Substitutions in a minibinder against a Campylobacter ASCH domain protein

The target is an ASCH domain-containing protein from Campylobacter.

Target sequence: MNLEEKIKILTAYEEGKTIETYYRSEGKWCKINQDVWDFEDGTYRVKSDRDTKFKVGDTLVFKDSEEGLCPMTYTITDIDETNYKFEYTSPTAIEEVDKDFINERDVLWYFEIYDYISKEYSMYPKRITRAELEKEYASKHDTFRWKPIYALGFKLKEN

Starting binder: GRVVTILDVERLIKRYAPEIVDEESARETFRKMKEELEEELERVEDKDSRDLLERALRNLDEKEPVIVEYYRALARAAQ

This is the structural model for those sequences.
């Protein structure tokens, strides 16, 4: 591994991310359990660099719950070779989740806005994605907070 | 044993969703969904599956009054 690659791996490790090493005898990636590194002969990757649609910390909704009131949300806590893991649920196959679920950041919600200065709640006047709302409030994020109004459901963006 | 996943729960809710078209059908449909989840809970021993089923039941209890009130408001607006 070159220096840049080593820095990326060590940085991710210090951030608390799971690091994997490749075992040639097994033909697979395995989680490291120790702080011992062999960058001369070892090959390493960040577990989150896997070819999955979602990552740990993502909160998902079921696509077919569009406009369904009070949708359930599911937050990924871990990813193994075949499954996403969620809080308080059984592990679920990656390929099925990637097909049928979407990140809540990418759907259109109504949002409740709280202003820390005025101490007042308001409703953002139209459906918007979390990602777009965060961009609109980027310069003022320390004085406001927002959360989806789950009771009103979501809409999917076109295409 | 048998495992219940988030897919199983979401597919159940999706199957029932078209039946909800007014206040009366909403109440009946929530009753049916809860009965089906309770029947699954009687048959499943896996701890994570049981936790998911119980969470789904609590979520339905929380959703029902919101959805009933939504359809009441729609009915008032239509008169």
């Amino acid at each position: 591994m070159n220096l840049e690659e080593k820095i990326k791996i060590l940085t991710a490790y210090e951030e608390g991310k799971t690091i994997e090493t490749y075992y040639r005898s097994e033909g697979k990636w395995c989680k490291i359990n120790q702080d011992v590194w062999d960058f001369e002969d070892g090959t390493y990757r960040v577990k989150s660099d896997r070819d999955t649609k979602f990552k740990v910390g993502d909160t998902l909704v079921f696509k077919d719950s569009e406009e369904g009131l009070c949708p359930m949300t599911y937050t990924i806590t871990d990813i193994d070779e075949t499954n996403y893991k969620f809080e308080y649920t059984s592990p679920t196959a990656i390929e099925e989740v990637d097909k049928d679920f979407i990140n809540e950041r990418d759907v259109l919600w109504y949002f409740e806005i709280y202003d820390y200065i005025s101490k007042e709640y308001s409703m953002y006047p139209k459906r918007i994605t979390r990602a777009e709302l965060e961009k609109e409030y980027a310069s003022k994020h320390d004085t406001f907070r927002w959360k989806p109004i789950y009771a009103l459901g979501f809409k999917l963006k076109e295409n | 044993g048998r495992v219940v996943t988030i897919l199983d729960v979401e597919r159940l809710i999706k199957r029932y969703a078209p039946e909800i078209v007014d206040e009366e059908s909403a109440r009946e449909t929530f009753r049916k969904m809860k009965e089906e989840l309770e029947e699954e809970l009687e048959r499943v021993e896996d701890k994570d599956s049981r936790d998911l089923l119980e969470r789904a039941l609590r979520n339905l209890d929380e959703k029902e009054p919101v959805i009933v009130e939504y359809y009441r408001a729609l009915a008032r607006a239509a008169q």

Every structure and binding outcome here was computed, and none was measured.

R55P, in the binder's third helix, presumably made it far inferior to the starting design. The arginine had rested against target M72 and hydrogen-bonded to the backbone of target T73. Proline cannot supply that bond and tends to disrupt helices, which may be why the variant could not be placed reliably.

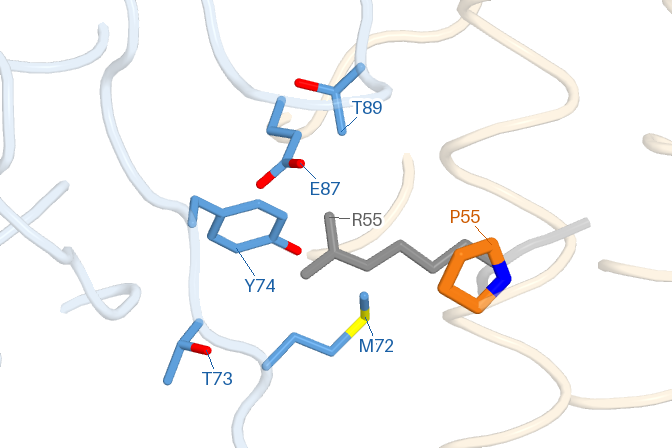
R55P near target M72, T73 and Y74, with the old side chain gray, the new one orange and target residues blue. Only one of the repeated predictions is pictured each time, with dashes for its possible hydrogen bonds; the description keeps to bonds found in a majority of the models.

The variant with E10N, K14A and K63A was predicted to lose much of its affinity. In the first helix, E10 had hydrogen-bonded to target S65 and Y74, and K14 had formed a salt bridge with target D64. K63, in the third, had bonded to the backbone of target C70. Shortening all three put these links at risk, and no dependable complex emerged.

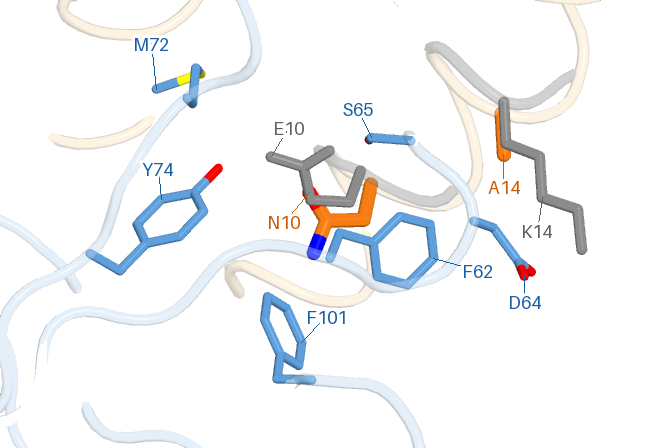
E10N and K14A, overlaid on the earlier pose, near target F62, D64, S65 and Y74.

V9F, D48T and K63V together were very harmful to predicted binding. V9 had only grazed target M72 and Y74, while D48 lay against target T89 and S90. A bulky ring and two beta-branched residues might have strained the helices, but the binding geometry was too uncertain to tell.

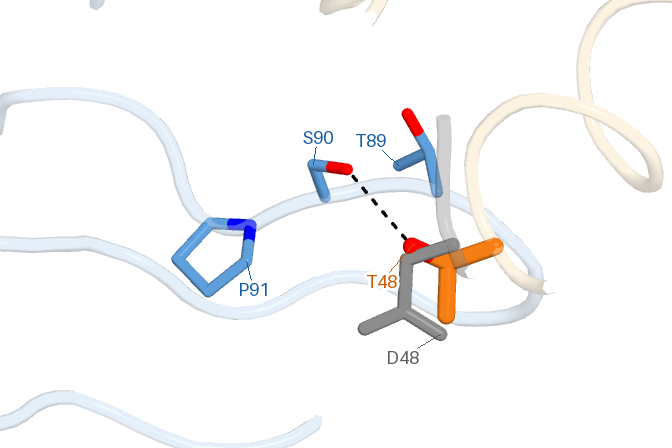
D48T beside target T89, S90 and P91.

D51Q, L52R and R55I, all in the third helix, presumably left the binder much weaker. D51 had brushed target Y88, and L52 had leaned on target T89. The substitutions put a charge at that nonpolar contact and removed the side chain that bonded to target T73. No convincing pose remained.

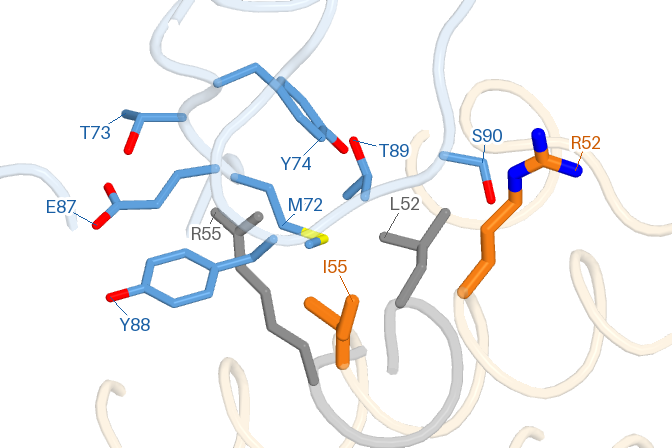
R55I and L52R near target M72, T73, Y88 and T89.

With V3A, R11K and Y70E, modelled affinity fell sharply. V3 and Y70 had made little contact, whereas R11 had formed salt bridges with target E96 and D100. Lysine keeps the charge but has shorter reach. Without a trustworthy complex, the cause stayed open, and the starting sequence remained the working design.

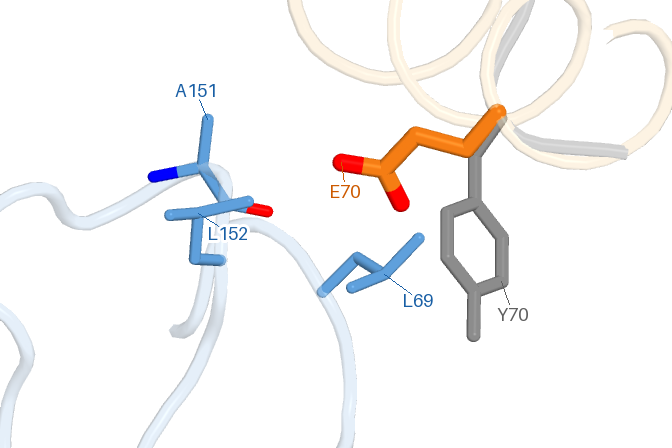
Y70E, overlaid on the earlier pose, near target L69, A151 and L152.

For predicted binding, I6P was inconsequential. I6, early in the first helix, had nestled among target Y74, F86, T89, T92 and F101. Proline lost T92 and F101, but binder L7 gained target D100 and binder V66 gained target L69, perhaps compensating. Proline is also more easily accommodated near a helix's start. The substitution was not kept.

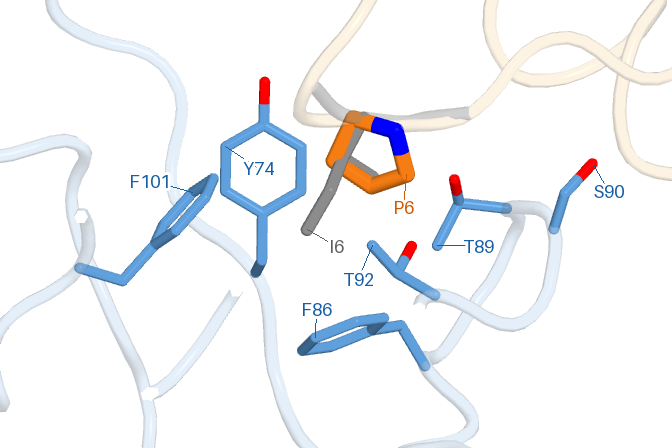
I6P among target Y74, F86, T89, T92 and F101.

P18A with N59H presumably made the binder superior, and both entered the working design. Position 18 had no steady contact before or after, though alanine may suit the first helix better. H59 kept asparagine's contact with target M72 and added a hydrogen bond to the backbone of target C70. Either could have helped, even as binder K14 lost its salt bridge to target D64.

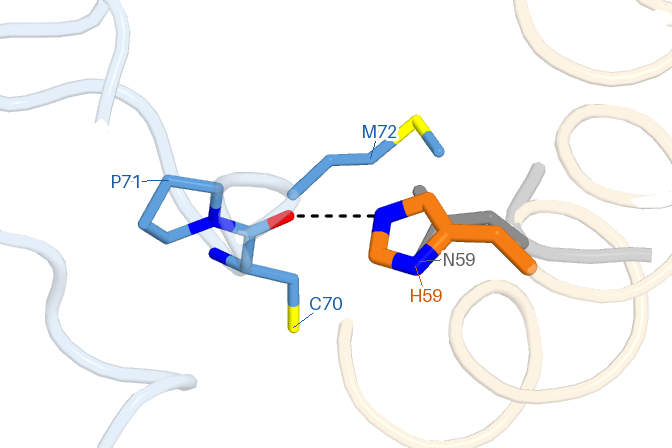
N59H beside target C70, P71 and M72.

The V3H, V4S and Y70I variant was expected to lose affinity heavily. V4, in the opening loop, had bonded to target S90 through its backbone, which serine could also do. Binder Y70 by now touched target L69 and L152, and isoleucine might have fallen short of them, although the variant's placement was unresolved.

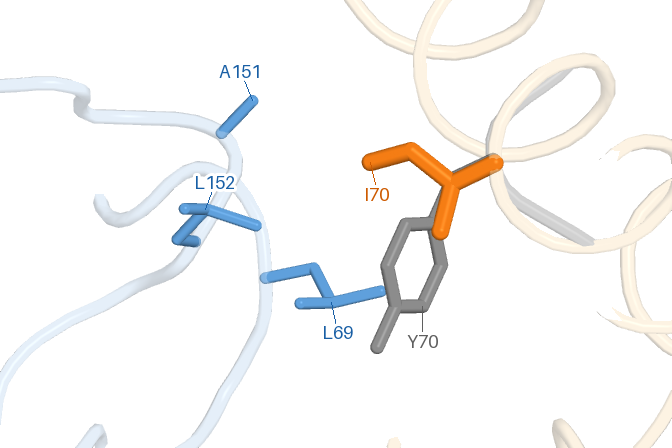
Y70I, overlaid on the earlier pose, near target L69, A151 and L152.

R11F with R55Q was very damaging to computed binding. Phenylalanine could not replace the salt bridge from R11 to target D100, and glutamine may have been too short to reach the backbone of target T73. The prediction settled on no clear arrangement, so neither loss could be singled out.

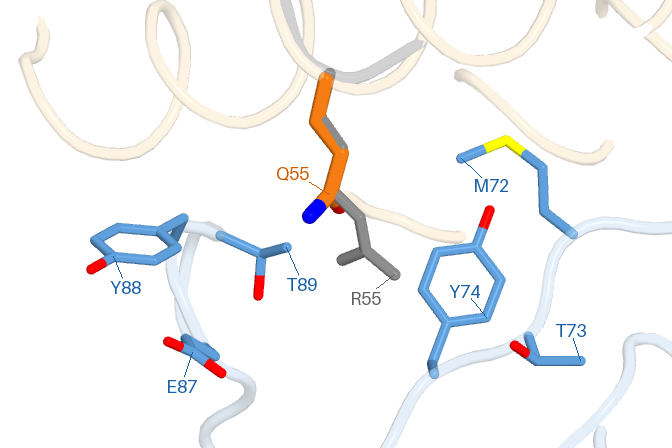
R55Q, overlaid on the earlier pose, near target M72, T73 and Y74.

L52V presumably left the binder on par with the working design. Valine still met target T89 and also touched target S90, while binder E10 lost target F101. A smaller nonpolar side chain seemed sufficient here, but leucine stayed.

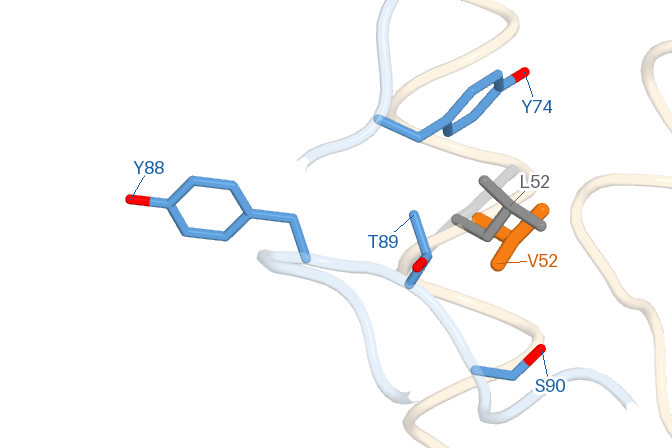
L52V near target Y88, T89 and S90.

The I6P and I67L variant suffered a large predicted loss of affinity. Proline again gave up target T92 and F101, and binder L7 also lost T92. Late in the third helix, L67 kept target L69 but lost C70. The earlier tolerance of I6P cast suspicion on I67L or the combination, though the working design had since changed.

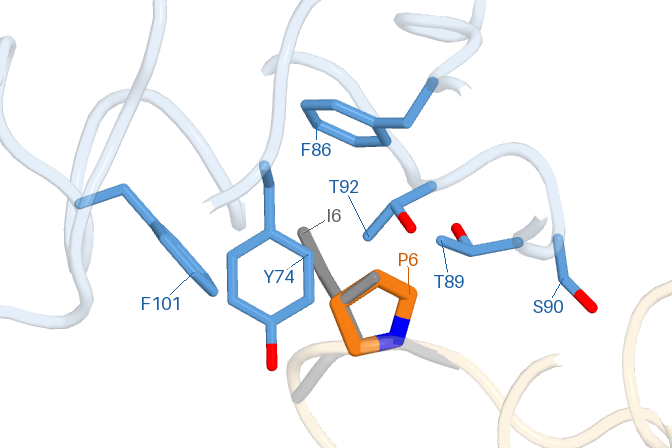
I6P near target Y74, F86, T92 and F101.

V3S, A56K and I67N were strongly unfavorable for modelled binding. S3 remained peripheral, and K56 made fuller contact with target M72 than alanine had. N67, however, only skimmed target L69 and C70, and binder Y70 lost L69 as well. A polar amide plausibly suited this nonpolar patch poorly, but it was not tested alone.

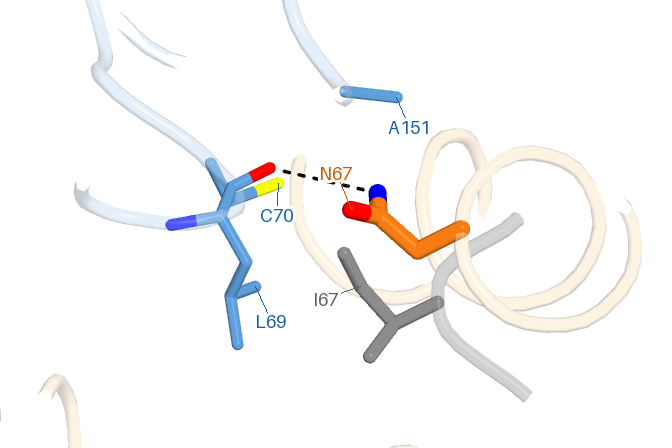
I67N near target L69, C70 and A151.

K63S presumably improved on the working design, and it was carried forward. Serine touched target C70 as lysine had, and binder H59 now rested against C70 too. Removing the long side chain may have let the histidine settle closer. Alanine and valine here had been tried only alongside other substitutions, so whether the hydroxyl mattered was unclear.

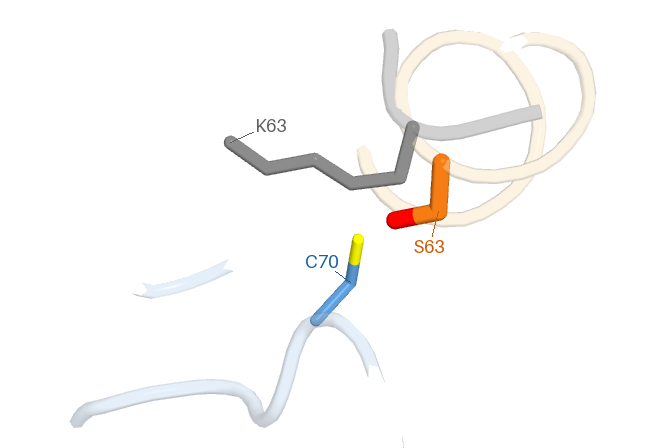
K63S beside target C70.

The variant carrying E10W and D48E was predicted to bind far more weakly. Tryptophan kept a hydrogen bond to target S65 but lost target Y74 and F101. E48 traded its snug fit against target T89 and S90 for a bond to S90, and binder V4 lost its own bond there. The large ring may have displaced the first helix, since L7 also slipped off target T92 and E96.

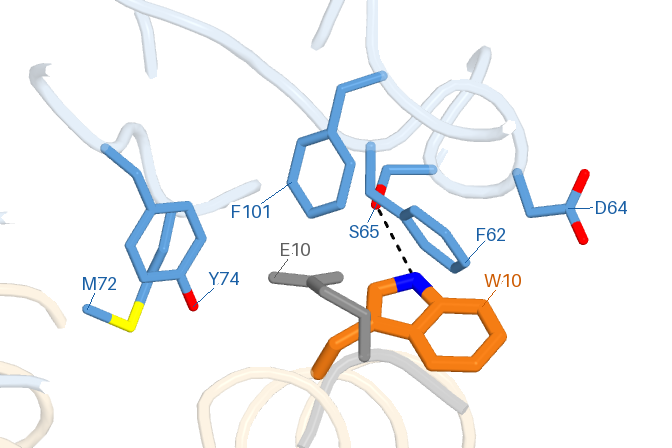
E10W near target F62, D64, S65, Y74 and F101.

L7G with I67R was harmful to predicted binding. L7 had lain across target T92, E96, D100 and F101, and glycine scarcely reached that surface. R67 kept target L69 but lost C70. Reduced packing at both sites, and glycine's tendency to loosen helices, could account for the decline.

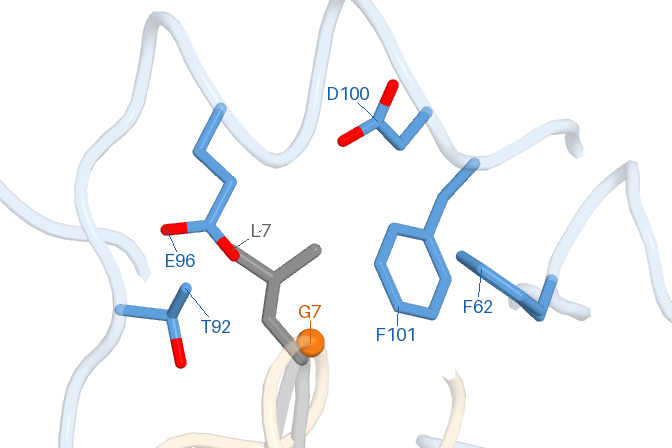
L7G near target T92, E96, D100 and F101.

V4L, E10S and I67V presumably strengthened binding, and all three joined the working design. L4 preserved the backbone bond to target S90, and V67 shifted from target L69 and C70 to A151. S10 lost target S65 and F101 but still touched F62 and hydrogen-bonded to Y74. Binder R11 gained target F62, and binder I13 gained target C70 and M72. The smaller serine may have let the helix approach more closely, though the credit could not be divided.

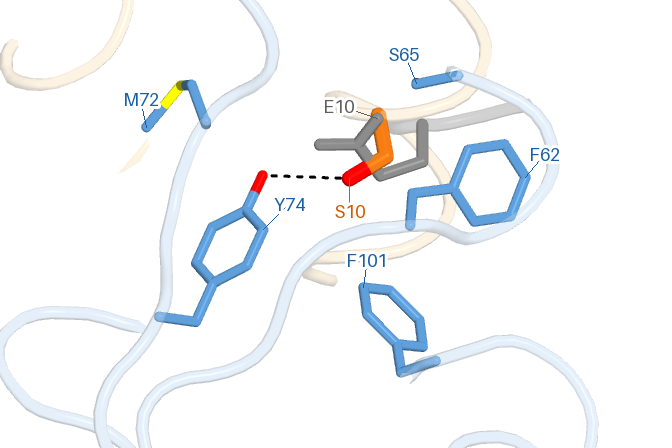
E10S near target F62, S65, Y74 and F101.

The S10M variant lost a great deal of predicted affinity. Methionine still touched target F62 but could not replace serine's hydrogen bond to target Y74. Binder I6, L7 and R11 also lost target T92, D100 and F62, respectively, and a new backbone bond from I6 to Y74 evidently did not compensate. As with tryptophan, the position seemed to need a partner for Y74 more than nonpolar bulk.

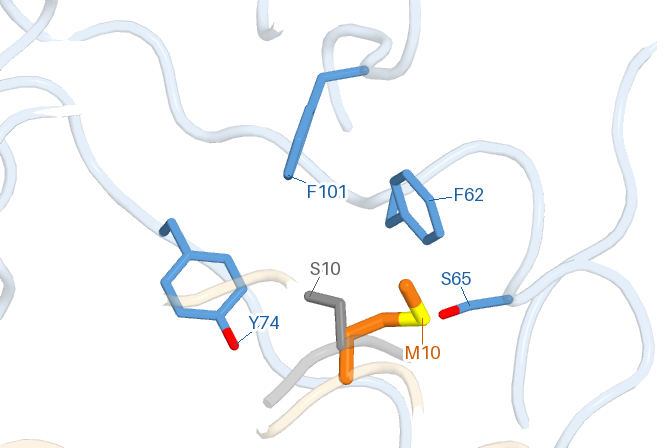
S10M near target F62, S65, Y74 and F101.

The best design overall therefore carried V4L, E10S, P18A, N59H, K63S and I67V. It was predicted to bind far better than the start, with a confidently modelled interface.

Final binder: GRVLTILDVSRLIKRYAAEIVDEESARETFRKMKEELEEELERVEDKDSRDLLERALRHLDESEPVVVEYYRALARAAQ

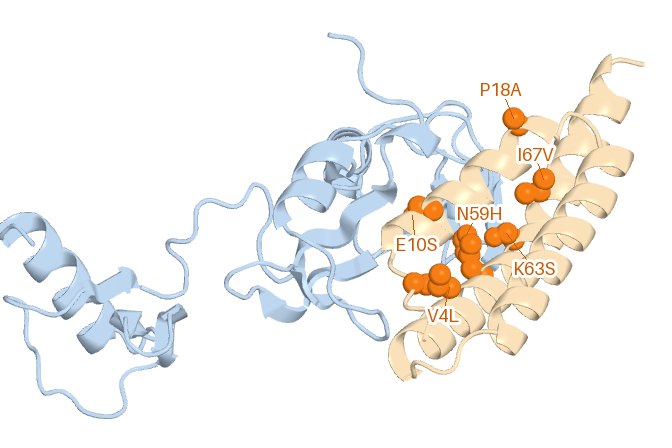
The final complex, with the target pale blue, the binder pale orange and side chains that differ from the start as orange spheres.

The predictions favor a binder whose first helix covers the target's aromatic patch of F62, Y74, F86 and F101. That means nonpolar side chains at binder positions 6 and 7, a hydrogen-bonding partner for target Y74 at 10, preferably serine, and arginine at 11 facing target D100. Just before the helix, position 4 holds target S90 through its backbone, with either valine or leucine.

Along the third helix, the predictions favor aspartate at 48 and leucine or valine at 52 against target T89 and S90. Arginine at 55 and histidine at 59 rest on target M72 while bonding to the exposed backbone around it. Serine at 63, valine at 67 and tyrosine at 70 suit the surface by target A151 and L152.

The clearest things to avoid are proline at binder position 55 and methionine at 10, each predicted to be very costly alone. Evidence from combined substitutions, which is less certain, also argues against tryptophan at 10, glycine at 7, polar or charged residues at 67, and replacing either interface arginine.